The starting design is a 63-residue minibinder modelled against 3-oxoacyl-ACP reductase from Pseudomonadota. All structures and binding effects described here come from computation, not from measurement.

Target sequence: MRSQGSGVIITISSIAAIENYPWVTYKASKAALITLTQQLAIQNAEYGIRANVILPGLMDTPMAVDNRAQAWGQSREEVVAARNARVPLGNKMGDAWDVANAALFLASDEARFITGVSLPVDGGMSCRVG

Starting binder sequence: SHFTEEEVERYIEKAKELYRELFGEEAAPVVDARAFEDADGDINVVLFASDGTKVLVRVRKAN

Computed backbone of the complex, before any changes:
């Protein structure tokens, strides 16, 4: 497959890869995707293959919000408000389209010189040190 | 443009082959795959691996 030319690989990881996160096994698996992406990019550039990884932050999905509401004994509205407050850009969680649009851009020819990078899609969460 | 079901299946298999080649034989197996045509007419395949890994693979349309 590689010897036949061009391709684009976009892997979905998590912001947990680069920020404090209590579930160590999940964090480790997501962090490994960053270094794997760098190796895939450099080892396959000669074949015209680009490899990048996206690090989603807090997203408004039923699984992320409803599961937490059940687990913590909170209303959906309380969970949404707490998660929104953690997002610097506009104090609002992202959605699945924010990740999808980033992935489609990275896969497009408009990104033809972009390879080996990790891209937070997190409304600035990873930029906050404290 | 439109792709036949057989062409889509071939592109999905190409995406799976590339995933195995790049991630290695010990990589988590693919448990679901979905394909779509983007605005440029290229097929994109989203692979869902058993460990929760999601990979978008763009497969260039043949000339």

The binder's third strand lies along a target strand, with binder K54, L56 and R58 making backbone hydrogen bonds to target I12, I10 and V8. From the binder's first helix, L18, L22 and F23 cover a hydrophobic patch that includes target I9, L36 and L40. Salt bridges join binder E21 to target R2, and binder R58 and R60 to target D109. This design is the first running best.

## Candidate 1

In the binder's third strand, G52 grazes target K30, L56 pairs with target I10, and V57 rests on target I9. Does predicted binding survive G52I+L56W+V57W intact?

No, it weakens, and the binder cannot be placed reliably. Three bulkier side chains may crowd the strand pairing, though no single edit can be blamed.

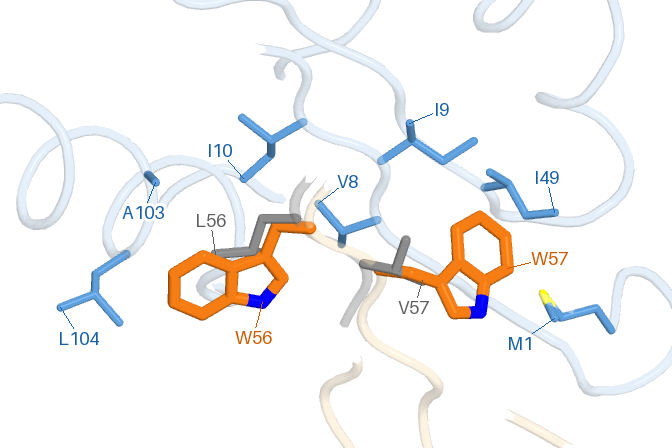
L56W and V57W near target V8, I9, I10 and L104, with old side chains gray, new ones orange and target residues blue. Each close-up shows one of several predicted models, with close polar atoms joined by dashes; the text goes by what most predictions agree on, which may be fewer bonds.

## Candidate 2

Assume G52Y+K54L+V57L is introduced, changing the binder residues beside target K30, I12 and I9, respectively. Is binding predicted to drop?

Yes, it is predicted to drop, so the start remains the running best. The binder's position is again uncertain, leaving no dependable contacts to explain the loss.

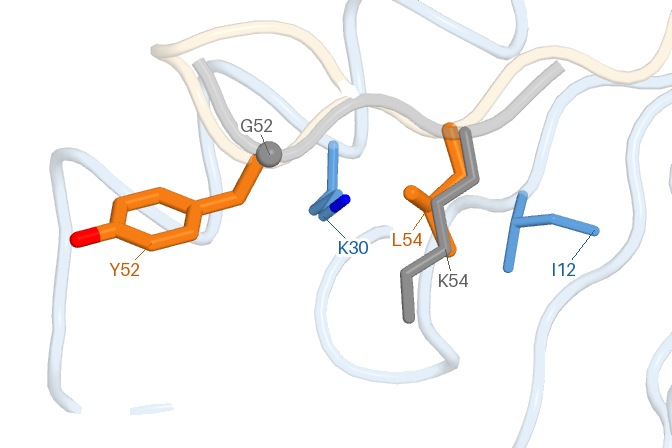
K54L and G52Y with target I12 and K30.

## Candidate 3

Binder D40 sits in a loop and makes no lasting target contact. Might the D40R variant be expected to bind more poorly?

No; it should bind far better, and it becomes the running best. R40 lies against target S108 and forms a salt bridge with target E110. A positive side chain probably suits this acidic target loop better than a negative one.

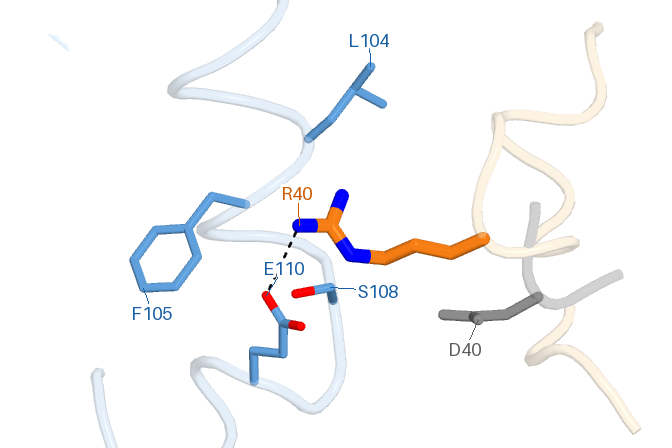
D40R with target L104, F105, S108 and E110.

## Candidate 4

In the running best, K14 of the first helix has no steady hold on the target. Does modelled binding survive K14E intact?

Yes, it is about the same, and the edit is not kept. E14 also stays clear of the target, which may be why reversing the charge matters little.

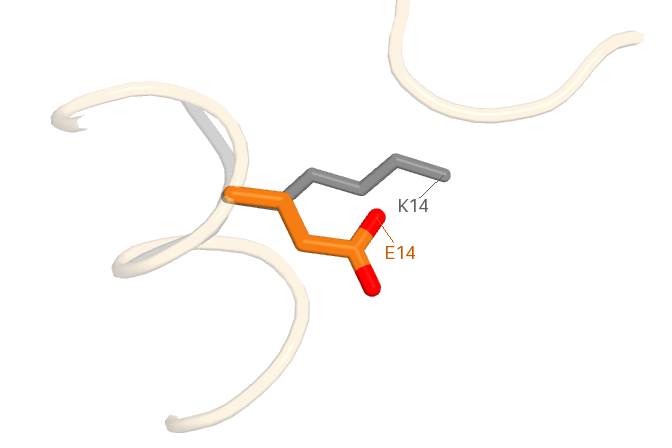
K14E, with no target residue near enough to draw.

## Candidate 5

Binder E21, in the same helix, touches target R2 and hydrogen-bonds to its backbone. With E21T introduced, is binding predicted to drop?

No, it is predicted to stay level, and E21 remains. The shorter threonine only brushes target R2, suggesting that this contact contributes little.

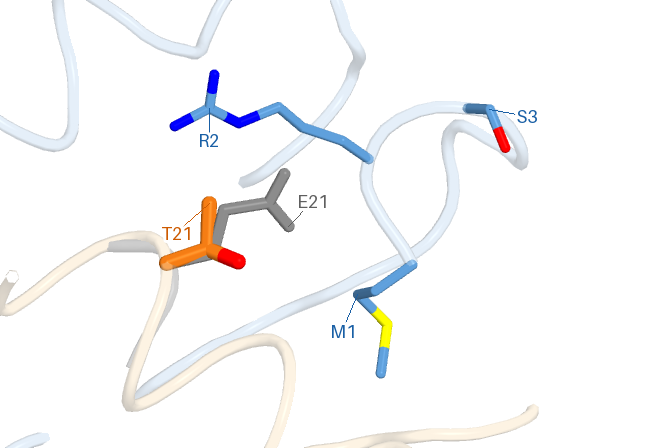
E21T with target M1, R2 and S3.

## Candidate 6

Binder L56 pairs with the backbone of target I10 while its side chain meets target A103 and L104. Might the L56H variant be expected to bind more poorly?

Yes, poorer binding is expected, so leucine stays. H56 keeps those contacts and also leans on target I10, but binder K61 loses its salt bridge to target D109. A polar ring probably fits this hydrophobic site less well.

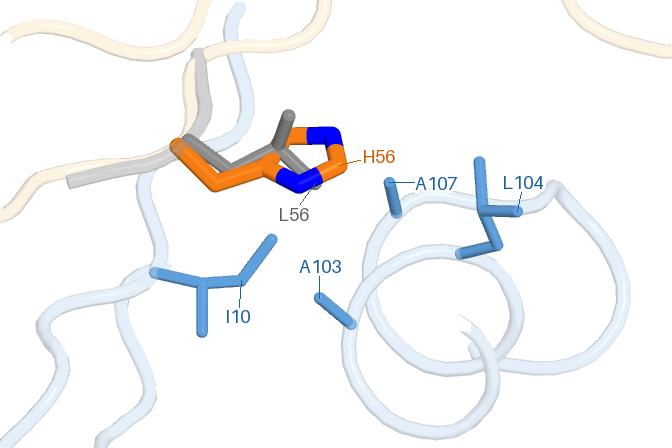
L56H among target I10, A103, L104 and A107.

## Candidate 7

Binder V55, in the third strand, rests on target I9 and T11. Does predicted binding survive V55N intact?

Yes, and it improves, giving a new running best. N55 keeps both contacts and adds a hydrogen bond to target T11. The gain plausibly comes from giving that threonine a polar partner.

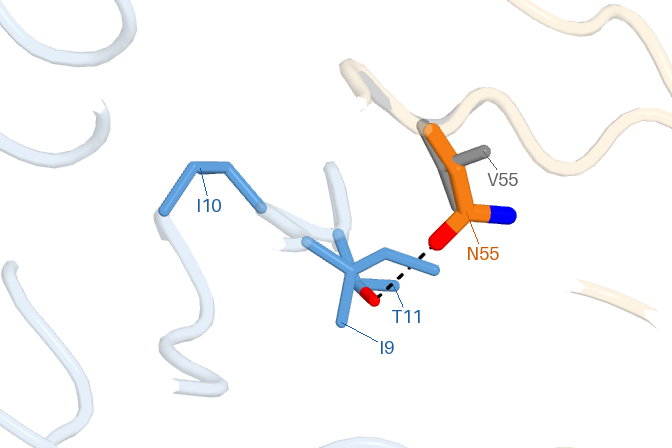
V55N with target I9, I10 and T11.

## Candidate 8

Binder L22 reaches from the first helix to target I9, L40 and N44. Assuming L22V is made, is binding predicted to drop?

No, it is predicted to hold level, and the running best is unchanged. V22 keeps these neighbours and adds target I49, so the patch seems to accept a smaller hydrophobic residue.

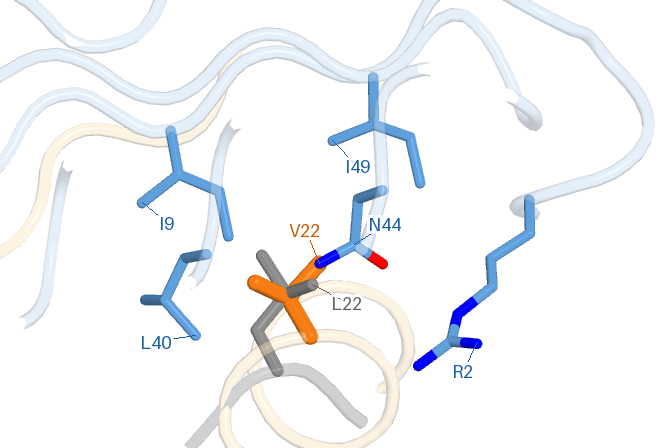
L22V with target I9, L40, N44 and I49.

## Candidate 9

Binder E26 is a loop residue without a regular partner on the target. Might the E26H variant be expected to bind less well?

No; it should bind better, and the edit is carried forward. H26 has no steady partner either, so its own contacts do not explain the gain. Elsewhere, salt bridges form from binder E21 to target R2 and from binder K61 to target D109.

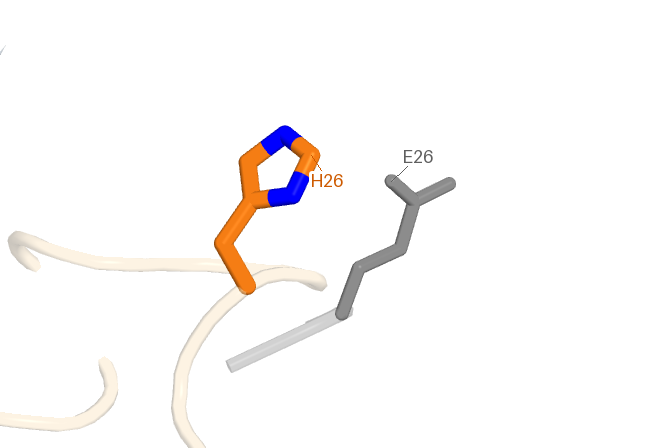
E26H, with no target residue close enough to show.

## Candidate 10

Binder N55 touches target I9 and T11, hydrogen-bonding to the latter. Does computed binding survive N55S intact?

No, it weakens, and asparagine is retained. S55 still meets target I9 but loses both the packing and the hydrogen bond with target T11, probably because serine is too short.

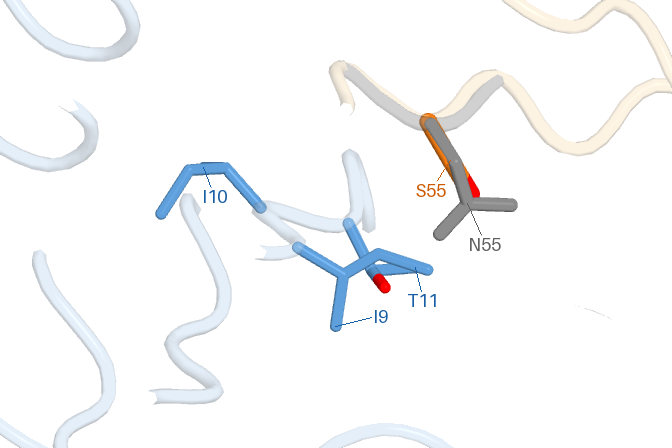
N55S beside target I9, I10 and T11.

## Candidate 11

Binder L22 contacts target I9 and L40, while binder K14 and second-strand V46 make no lasting contact. Assume K14E+L22V+V46W is introduced. Is binding predicted to drop?

No, it is predicted to rise, and all three edits enter the running best. E14 meets target M1, V22 adds target N44 and I49, and W46 reaches target I12. Broader hydrophobic coverage may explain the gain. K14E and L22V were each neutral in earlier designs, but V46W is untested alone, so the credit stays with the combination.

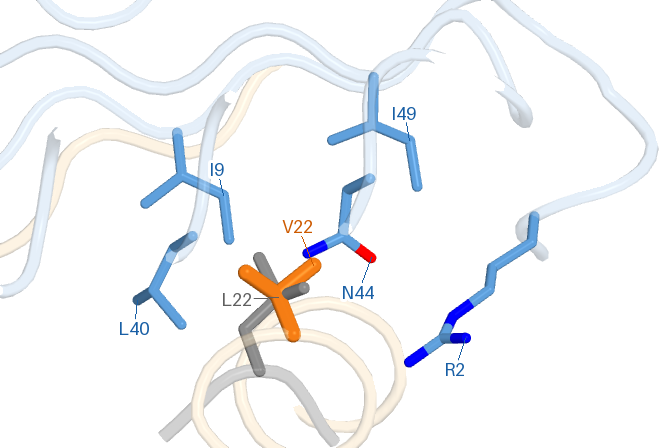
L22V with target R2, I9, L40, N44 and I49.

## Candidate 12

Binder L18 covers target M1, G7, I9 and I49, while binder Y19 grazes target I9 and binder V57 rests on it. Might L18V+Y19V+V57Y be expected to bind more poorly?

Yes, far poorer binding is expected, and the edits are dropped. V18 keeps only target M1 and I9, V19 makes no steady contact, and Y57 stays on target I9. Binder V22 also loses target N44 and I49. Together, the edits may unseat the helix from its patch.

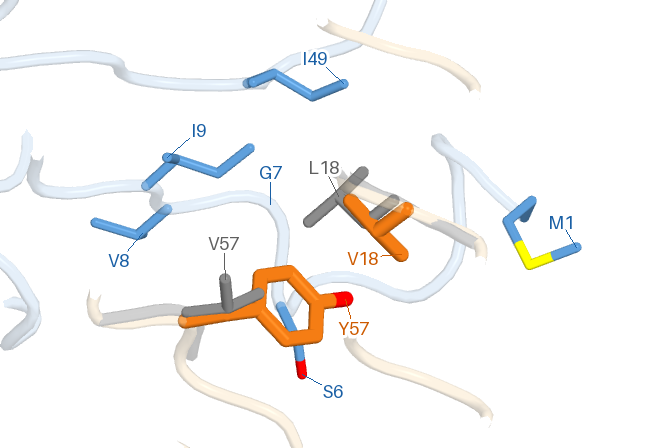
L18V and V57Y with target M1, G7, I9 and I49.

## Candidate 13

Binder L56 still sits against target A103 and L104. Does predicted binding survive L56V intact?

No, it weakens, so the running best stands. V56 keeps the backbone bond to target I10 and touches target A103, but no longer reaches target L104. Length appears to matter here as well as hydrophobicity.

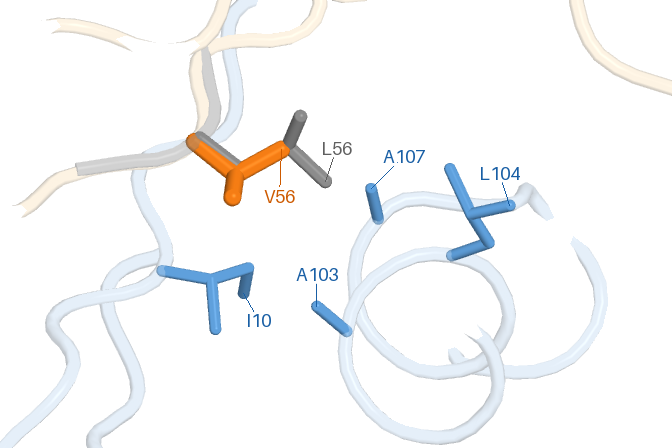
L56V with target I10, A103, L104 and A107.

## Candidate 14

Binder R40 touches target S108 and forms a salt bridge with target E110. If R40K is introduced, is binding predicted to drop?

No, it is predicted to stay level, and arginine remains. K40 touches both residues without the salt bridge. The benefit at this position may therefore come from a long, positive side chain, or from removing aspartate, more than from one particular bond.

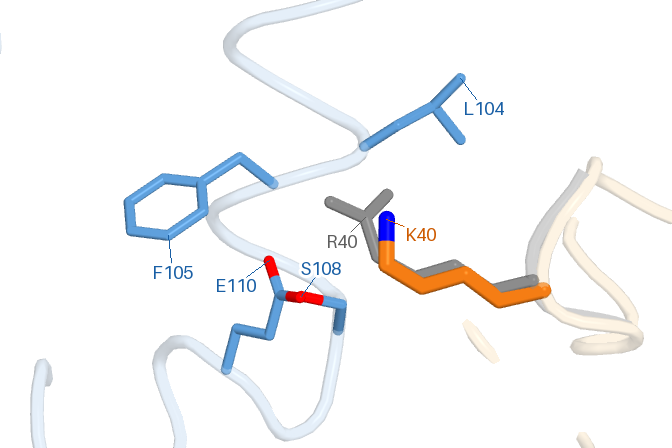
R40K near target S108 and E110.

## Candidate 15

Binder A49, in the second strand, has no consistent target contact. Might the A49K variant be expected to bind more weakly?

No; predicted binding is similar, and the edit is set aside. K49 finds no partner either, which probably explains the tolerance, although binder N55 loses its packing against target T11.

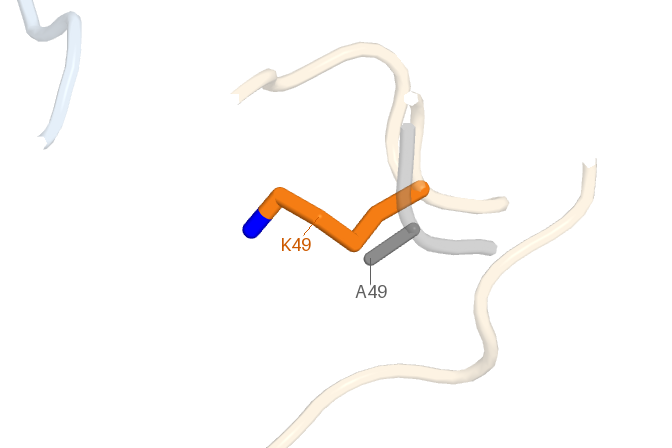
A49K, with no target residue within drawing range.

## Candidate 16

Binder L56 pairs with target I10 and lies against the target helix at A103 and L104. Does modelled binding survive L56K intact?

No, it weakens greatly, and leucine stays. K56 keeps the backbone bond, but its side chain leaves that helix for target I10. Binder F36 and R58 also lose their packing on target L104 and A107, respectively. Placing a charge among these nonpolar residues is probably costly.

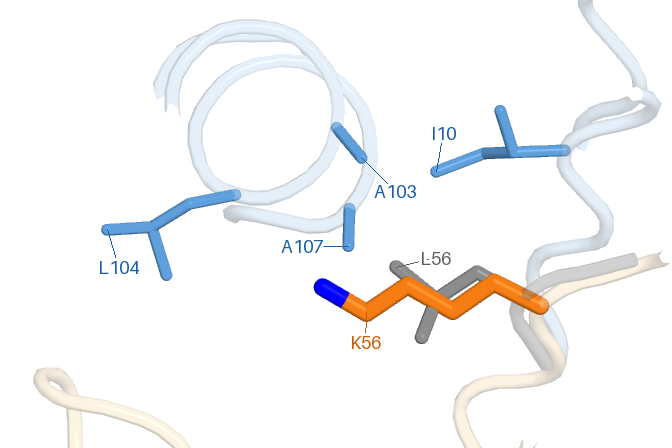
L56K among target I10, A103, L104 and A107.

## Candidate 17

Binder E17, in the first helix, touches target M1. Assume E17W is introduced. Is binding predicted to drop?

No, it is predicted to stay about the same, and the edit is not adopted. W17 meets target Q4 instead, and binder R60 replaces binder K61 in a salt bridge with target D109. The gains and losses may simply balance.

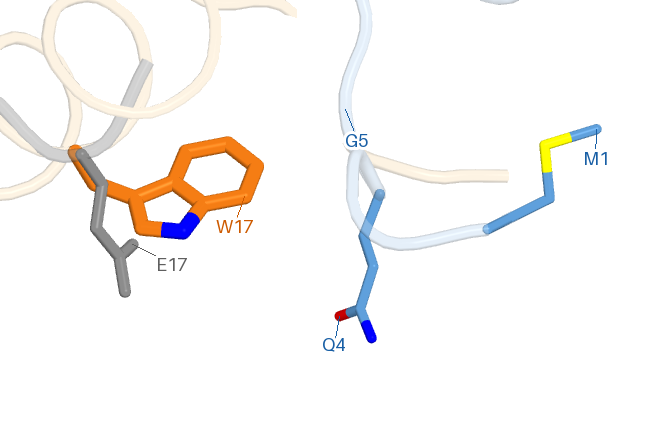
E17W with target M1, Q4 and G5.

## The final design

The overall best is candidate 11, which carries K14E+L22V+E26H+D40R+V46W+V55N and is predicted to bind far better than the start, with a confidently modelled interface.

Final binder sequence: SHFTEEEVERYIEEAKELYREVFGEHAAPVVDARAFEDARGDINVWLFASDGTKNLVRVRKAN

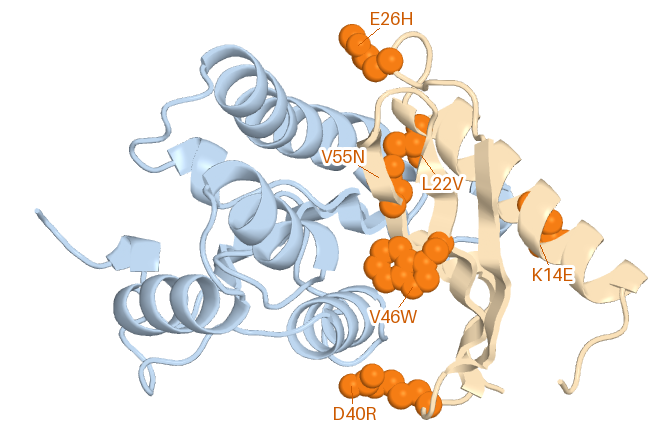
The whole final complex, with the target pale blue, the binder pale orange and side chains that differ from the start as orange spheres.

The predictions favor a binder strand that pairs with target V8, I10 and I12 through positions 58, 56 and 54. Binder position 56 does best with leucine against target A103 and L104, and position 55 with asparagine, which hydrogen-bonds to target T11. Hydrophobic residues at binder positions 18, 22, 23 and 57 cover the patch around target I9, with leucine or valine acceptable at 22. Binder position 40 favors arginine or lysine near target E110. Histidine is preferred to glutamate at binder 26 for unclear reasons, and binder W46, on target I12, belongs to a favorable combination.

Single edits at binder positions 14, 17, 21 and 49 make little predicted difference. The predictions argue against aspartate at binder 40, serine at 55, and a shorter, polar or charged residue at 56. They also disfavor every tested combination that enlarges binder V57 while altering its strand or the neighbouring helix.